# Redesigning a minibinder for a Eubacteriales aspartyl protease

The target is an aspartyl protease from Eubacteriales.

Target sequence: MRITCRDGLLFISLEVSYQGGKKTVDNVVINTGASRTVISPDAVAEIGIKYGPGDRIVGAYGIGGQQYAFEKQVEGIRFGPFRVGACNVDFGLIDPEGNINGLLGLDLLMQAGVVIDLKNLLFYEGL

Starting binder: NKALRRFLEFLFEAILDQYEENKNSSEEEYWPFDIPVEITEEEAKEIVKELKKLLKEEGLDGKISLFLIKKGDIYPIRVFIKPEEEN

A model of the two together, with the target as the first chain:
Amino acid sequence: MRITCRDGLLFISLEVSYQGGKKTVDNVVINTGASRTVISPDAVAEIGIKYGPGDRIVGAYGIGGQQYAFEKQVEGIRFGPFRVGACNVDFGLIDPEGNINGLLGLDLLMQAGVVIDLKNLLFYEGL
Amino acid sequence: NKALRRFLEFLFEAILDQYEENKNSSEEEYWPFDIPVEITEEEAKEIVKELKKLLKEEGLDGKISLFLIKKGDIYPIRVFIKPEEEN
Repeated sequence: MRITCRDGLLFISLEVSYQGGKKTVDNVVINTGASRTVISPDAVAEIGIKYGPGDRIVGAYGIGGQQYAFEKQVEGIRFGPFRVGACNVDFGLIDPEGNINGLLGLDLLMQAGVVIDLKNLLFYEGL
Repeated sequence: NKALRRFLEFLFEAILDQYEENKNSSEEEYWPFDIPVEITEEEAKEIVKELKKLLKEEGLDGKISLFLIKKGDIYPIRVFIKPEEEN
């Protein structure tokens, strides 16, 4: 999978599967410094992801500092050759300017077993 | 803070949806849910304070109550919806 480097950040796209819908989320930053993945709810609203009764409020780190998010289980996340089945993802507004739609954290990066090749700007499976 | 305001709008929209679904129900159904949290007590207090301001702006502060409760080391937000009176 190709990585786009701009403004000192590493961008990819990922796909969220929720309640039979699928949405590709662009402008997701690879963030090895974050323990949890966060996606903007506005980027996935069309497949029905919004705060619902019983969703947990958690802390999230965004571009402007600490923010709040709601946690929701999705049926899957896909990015490049990687597929993660049912998992919990945090949903919060991480970029007030709207240029970043998500932060892909260690929770999904480590579960998928990724290799980030910074010289070639590639994202591929380790063995 | 734009990110805080947008987050509060997500919560508030869900609370309004629950109010509309339940405002005509029986009185005994008025603990519809607790909002679980993994944030500090001070952060939960901030959310409750801001949500109460939104409820007052919408004229719902007499119909919907929000308060912080303690369950061990966490402080969920309890949402309480009063039934509509029949007059």

All structures and binding effects here are predictions rather than measurements, and they may be mistaken.

## Round 1: E43D

Problem: E43, in the binder's second helix, hydrogen-bonds to target Q66 and rests against target Y68. What does the shorter acid of E43D do?

Solution: The replacement is disfavored by the calculation. The variant has no reliable pose, so we can only guess that aspartate fits this spot less well.

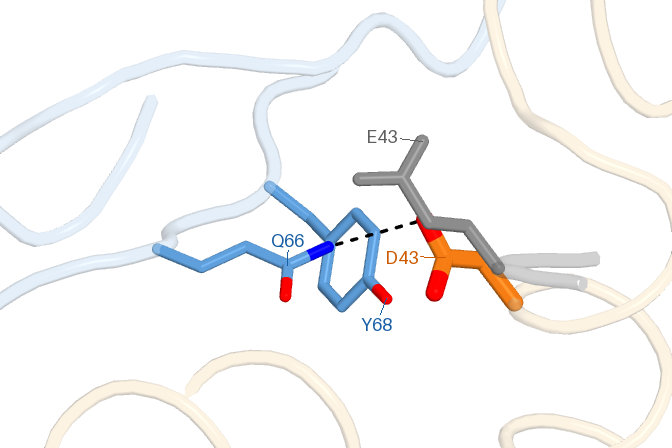
E43D beside target Q66 and Y68, with the old side chain gray, the new one orange and target residues blue. Only one of the repeated predictions is pictured each time, with dashes for its possible hydrogen bonds; the text counts only contacts that most of the models share.

## Round 2: F7W/E43R

Problem: F7, in the binder's first helix, lies against target I57, Y68 and A69, while binder E43 meets target Q66 and Y68. How does F7W/E43R fare?

Solution: The calculation strongly disfavors it and cannot place the binder with confidence. The larger ring, the reversed charge or both could be responsible.

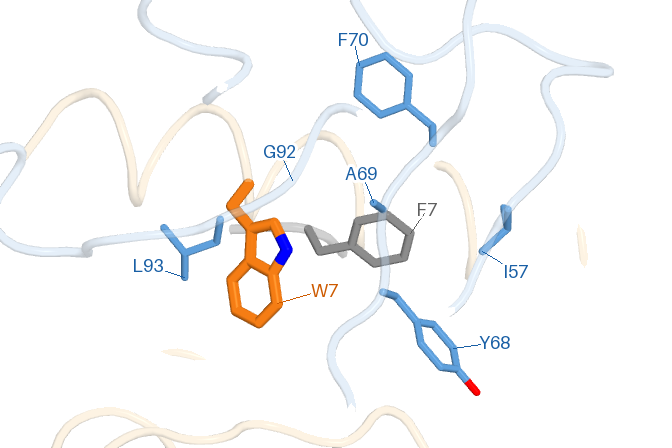
F7W among target residues including I57, Y68, A69 and F70.

## Round 3: F7M/A14M

Problem: Along the same helix, binder F7 touches target I57, Y68 and A69, and binder A14 touches target Y51. What happens with F7M/A14M?

Solution: This pair is strongly disfavored, and no dependable complex emerges. Methionine may be a poor substitute for the flat ring, or too bulky in place of alanine.

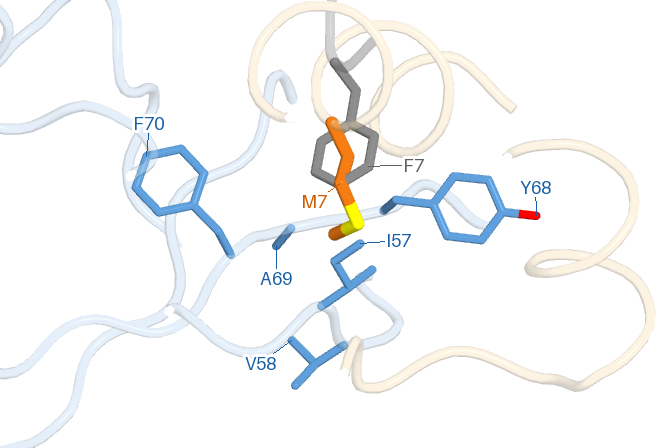
F7M overlaid on the earlier pose, near target I57, Y68 and F70.

## Round 4: P36F/E38I

Problem: Binder P36 and E38 both form backbone hydrogen bonds with target I57. The proline lies along target G54, D55 and R56, while the glutamate touches target V58 and salt-bridges to R56. How does this stretch respond to P36F/E38I?

Solution: The calculation disfavors it by a wide margin. The pose is uncertain, but isoleucine cannot form the salt bridge, and losing proline may loosen the binder's first strand.

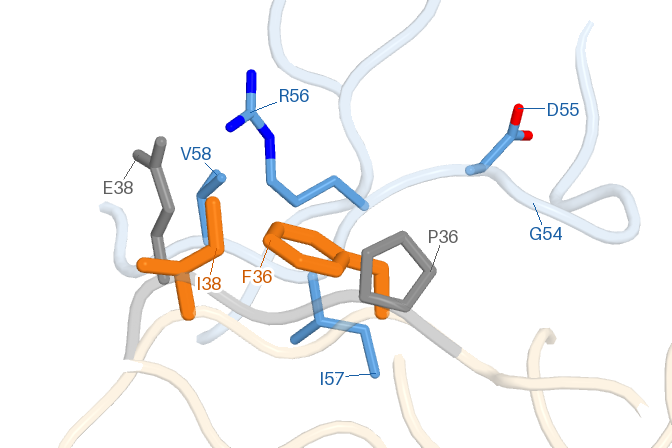
P36F/E38I overlaid on the earlier pose, alongside target G54 through V58.

## Round 5: I39H/E46R

Problem: Binder loop residue I39 contacts target I57, V58 and Y68, and E46 in the binder's second helix hydrogen-bonds to that tyrosine. What comes of I39H/E46R?

Solution: It is disfavored, with no trustworthy pose to inspect. Polar histidine may suit the hydrophobic patch poorly, though the charge reversal could also matter.

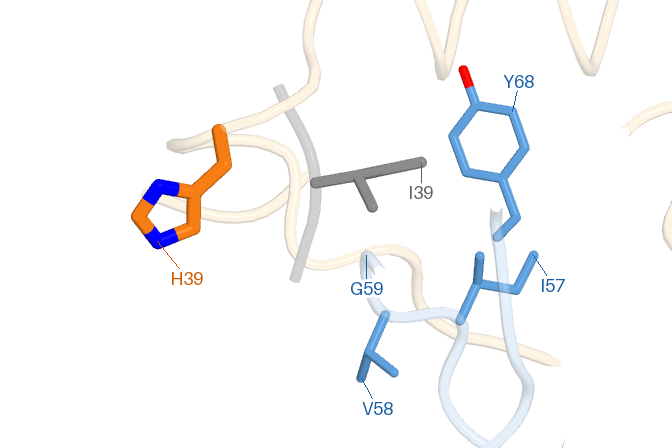
I39H overlaid on the earlier pose, near target I57, V58, G59 and Y68.

## Round 6: K2R/F10Y

Problem: In the binder's first helix, K2 touches target P96, and F10 sits against target P41 and F70. What is the effect of K2R/F10Y?

Solution: The calculation favors it, making it the current lead. Both positions keep their contacts, while R2 adds a salt bridge to target E97 and Y10 a hydrogen bond to target D42. Either new polar link could explain the gain.

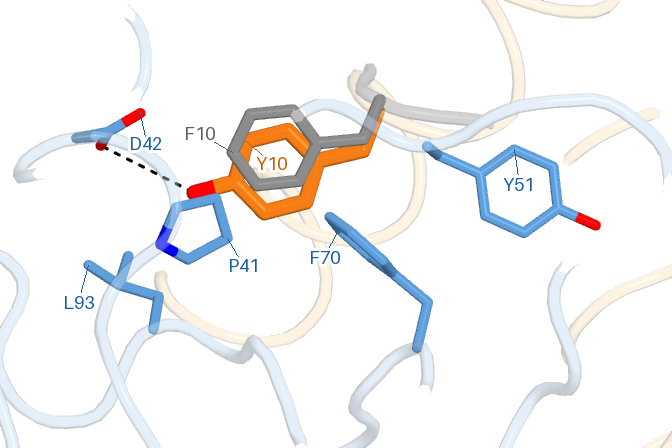
F10Y with target P41, D42, Y51, F70 and L93.

## Round 7: F7L/V37I

Problem: Binder F7 contacts target I57, Y68 and A69, and V37 in the binder's first strand also meets I57. How does F7L/V37I compare with the current lead?

Solution: It is disfavored. Binder I37 still touches target I57, but L7 misses target A69. Binder Y10 gains target Y51 but loses its hydrogen bond to D42, and binder I39 leaves target I57 and V58, suggesting that the disturbance spreads.

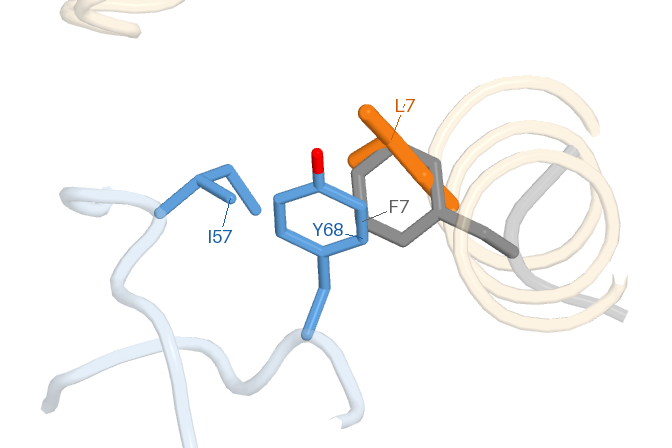
F7L near target I57 and Y68, with the old binder overlaid on the new pose.

## Round 8: I39R/I77W

Problem: Binder I39 rests on target I57, V58 and Y68, whereas I77, in the binder's third strand, only grazes I57. What do the larger side chains of I39R/I77W do?

Solution: They are disfavored by the calculation. R39 moves to target G59, hydrogen-bonding to its backbone, and W77 finds no lasting contact. Binder R2 also loses target P96 and E97. Giving up hydrophobic packing at position 39 is a plausible cost.

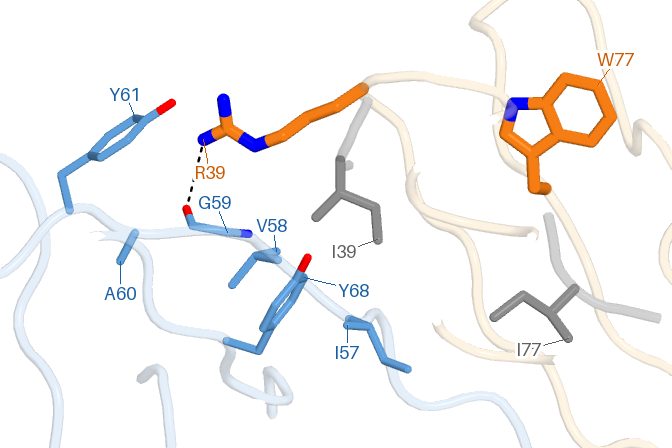
I39R/I77W with target I57 through Y61, and Y68.

## Round 9: E38D

Problem: Binder loop residue E38 salt-bridges to target R56, touches V58 and pairs with the backbone of I57. What happens when E38D shortens it?

Solution: This replacement is favored and joins the current lead. D38 keeps the backbone bond and still touches target R56, but lacks the salt bridge and the V58 contact. The contacts do not explain the gain.

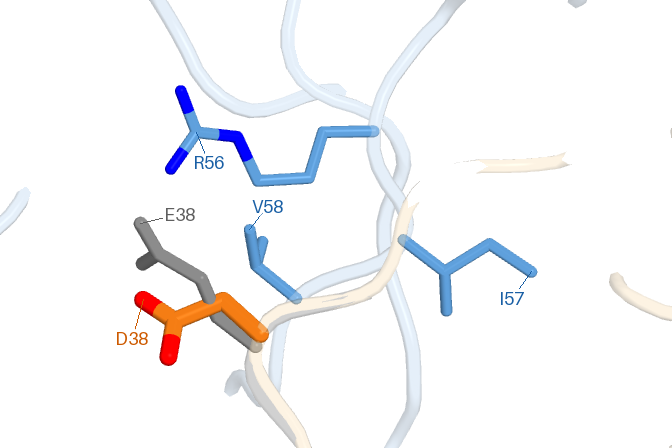
E38D beside target R56, I57 and V58.

## Round 10: F7L/L11V

Problem: Binder F7 meets target I57, Y68 and A69, and L11, one helical turn along, meets target Y51 and I57. Where does F7L/L11V land?

Solution: The calculation strongly disfavors it. L7 loses target A69, while binder V11 and I39 both lose target I57. Shrinking the two neighbors may leave this hydrophobic surface poorly covered.

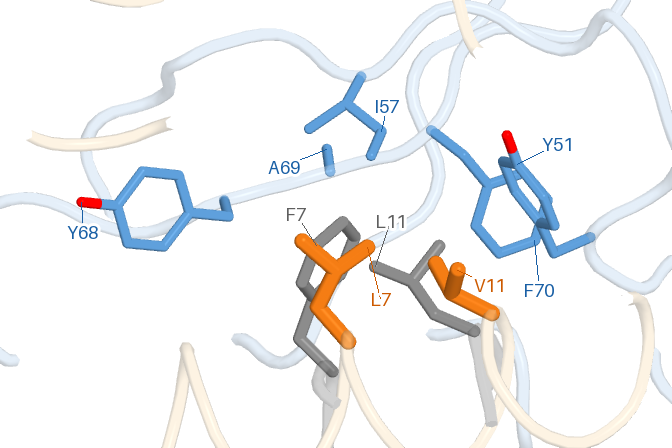
F7L/L11V with target Y51, I57, Y68, A69 and F70.

## Round 11: A3S/Q18Y

Problem: Toward opposite ends of the binder's first helix, A3 touches target Q67 and Q18 touches target P53. What does A3S/Q18Y change?

Solution: The pair is disfavored. Neither new side chain holds a consistent target contact, and binder R2 lets go of target P96. Those losses may contribute, but neither replacement can be singled out.

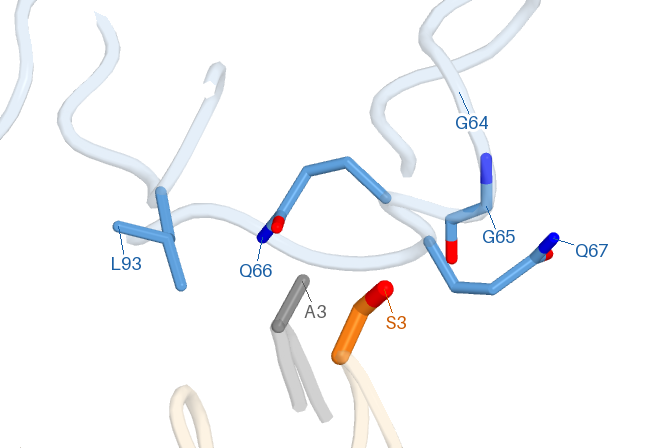
A3S near target G64 through Q67, and L93.

## Round 12: F7L

Problem: The ring of binder F7 lies against target I57, Y68 and A69. What does F7L do on its own?

Solution: It is strongly disfavored by the calculation. Of those partners, L7 keeps only Y68, and binder R2 and E46 lose hydrogen bonds to target P96 and Y68, respectively. In this lead, leucine appears too small to replace the ring.

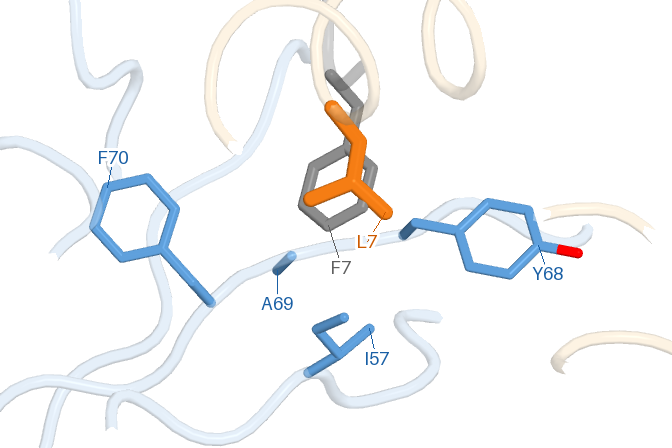
F7L with target I57, Y68, A69 and F70.

## Round 13: L11V/Q18Y

Problem: Binder L11 contacts target Y51 and I57, and binder Q18 contacts target P53. How does the combination L11V/Q18Y fare?

Solution: Favored by the calculation, it becomes the current lead. V11 keeps only target Y51, and Y18 has no stable partner. Binder Y10 gains target L93, while binder R2 and A3 lose target P96 and Q67, respectively. These shifts offer no clear explanation, and since both replacements appeared in disfavored pairs, context seems to matter.

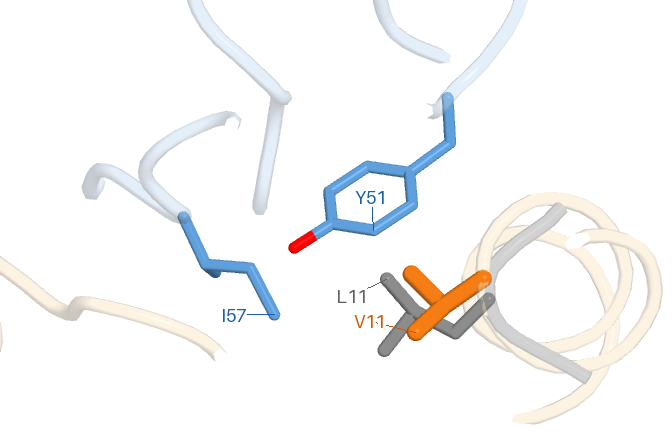
L11V beside target Y51 and I57.

## Round 14: A3S/E43A

Problem: Binder A3 now only brushes target L93, while binder E43 hydrogen-bonds to target Q66 and touches Y68. What follows from A3S/E43A?

Solution: The calculation favors the pair, and both carry forward. S3 skims target Q67 and L93, and A43 makes no persistent contact. Elsewhere, binder D34 gains a backbone hydrogen bond with target G54, binder I35 reaches target Y51, and binder D38 salt-bridges to target R56. The first strand may be seating better, through either replacement or both.

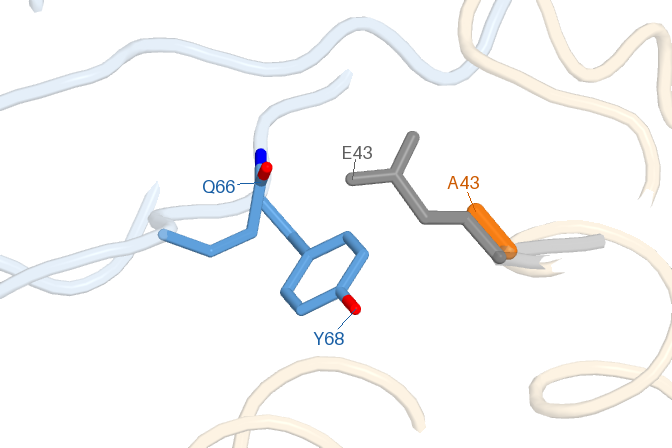
E43A beside target Q66 and Y68.

## Round 15: F7L/I39L

Problem: Binder F7 now contacts target I57, Y68, A69 and F70, and binder I39 contacts target I57, V58, G59 and Y68. What does F7L/I39L do here?

Solution: The calculation is essentially indifferent, so the current lead stays. L7 keeps all the ring's partners, L39 keeps target V58 and Y68, and binder N1 and S3 gain hydrogen bonds to the target backbone. Perhaps the helix settles differently here, allowing leucine to fit.

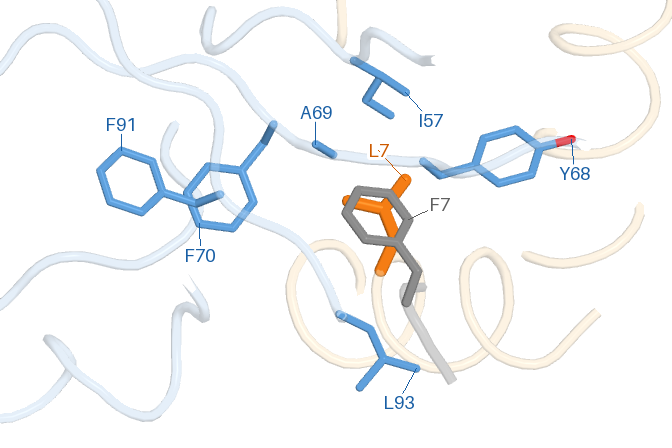
F7L among target residues including I57, Y68, A69 and F70.

## Round 16: F33M/D38N

Problem: F33, in the binder's first strand, covers target Y51, G52 and P53, and binder D38 salt-bridges to target R56. How does F33M/D38N compare?

Solution: It is heavily disfavored. M33 touches only target P53, and neutral N38 keeps its backbone bond to target I57 but loses the salt bridge. The backbone bond from binder D34 to target G54 also disappears. Losing the ring, the charge or both probably unsettles the strand.

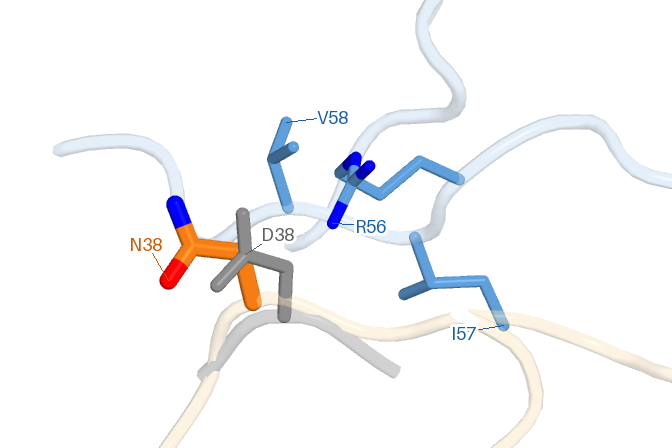
D38N beside target R56, I57 and V58.

## What this target wants from a binder

The best design is the round 14 lead, K2R/A3S/F10Y/L11V/Q18Y/E38D/E43A, which the calculation strongly favors over the start.

Final binder: NRSLRRFLEYVFEAILDYYEENKNSSEEEYWPFDIPVDITEEAAKEIVKELKKLLKEEGLDGKISLFLIKKGDIYPIRVFIKPEEEN

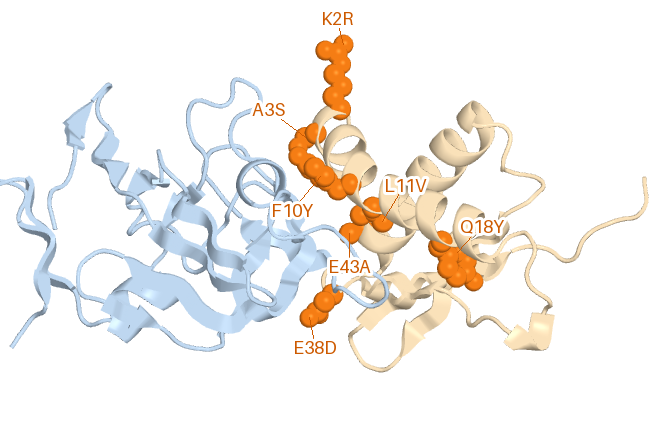
The final complex, with the target pale blue, the binder pale orange and side chains that differ from the start as orange spheres.

The predictions favor a helix and a strand that together cover the target's hydrophobic surface around Y51, I57, Y68 and F70. On the binder's helix, phenylalanine is the safest choice at position 7, with leucine breaking even only in one later combination. Binder Y10 combines ring packing with a hydrogen bond to target D42, although it arrived together with R2. The binder's compact V11 and A14 meet target Y51, and its acidic D17 pairs with target K50.

Along the binder's strand and following loop, the predictions favor backbone pairing from D34, P36 and D38 to target G54 and I57. That pairing comes with an aromatic ring at binder position 33, aspartate at 38 facing target R56, and branched hydrophobic side chains at 35 and 39. Binder position 43 can do without a target contact.

The changes to avoid, on the evidence of paired replacements, are hydrophobic swaps at binder positions 36 and 38, polar or charged residues at 39, and removing the ring at 33 together with the charge at 38.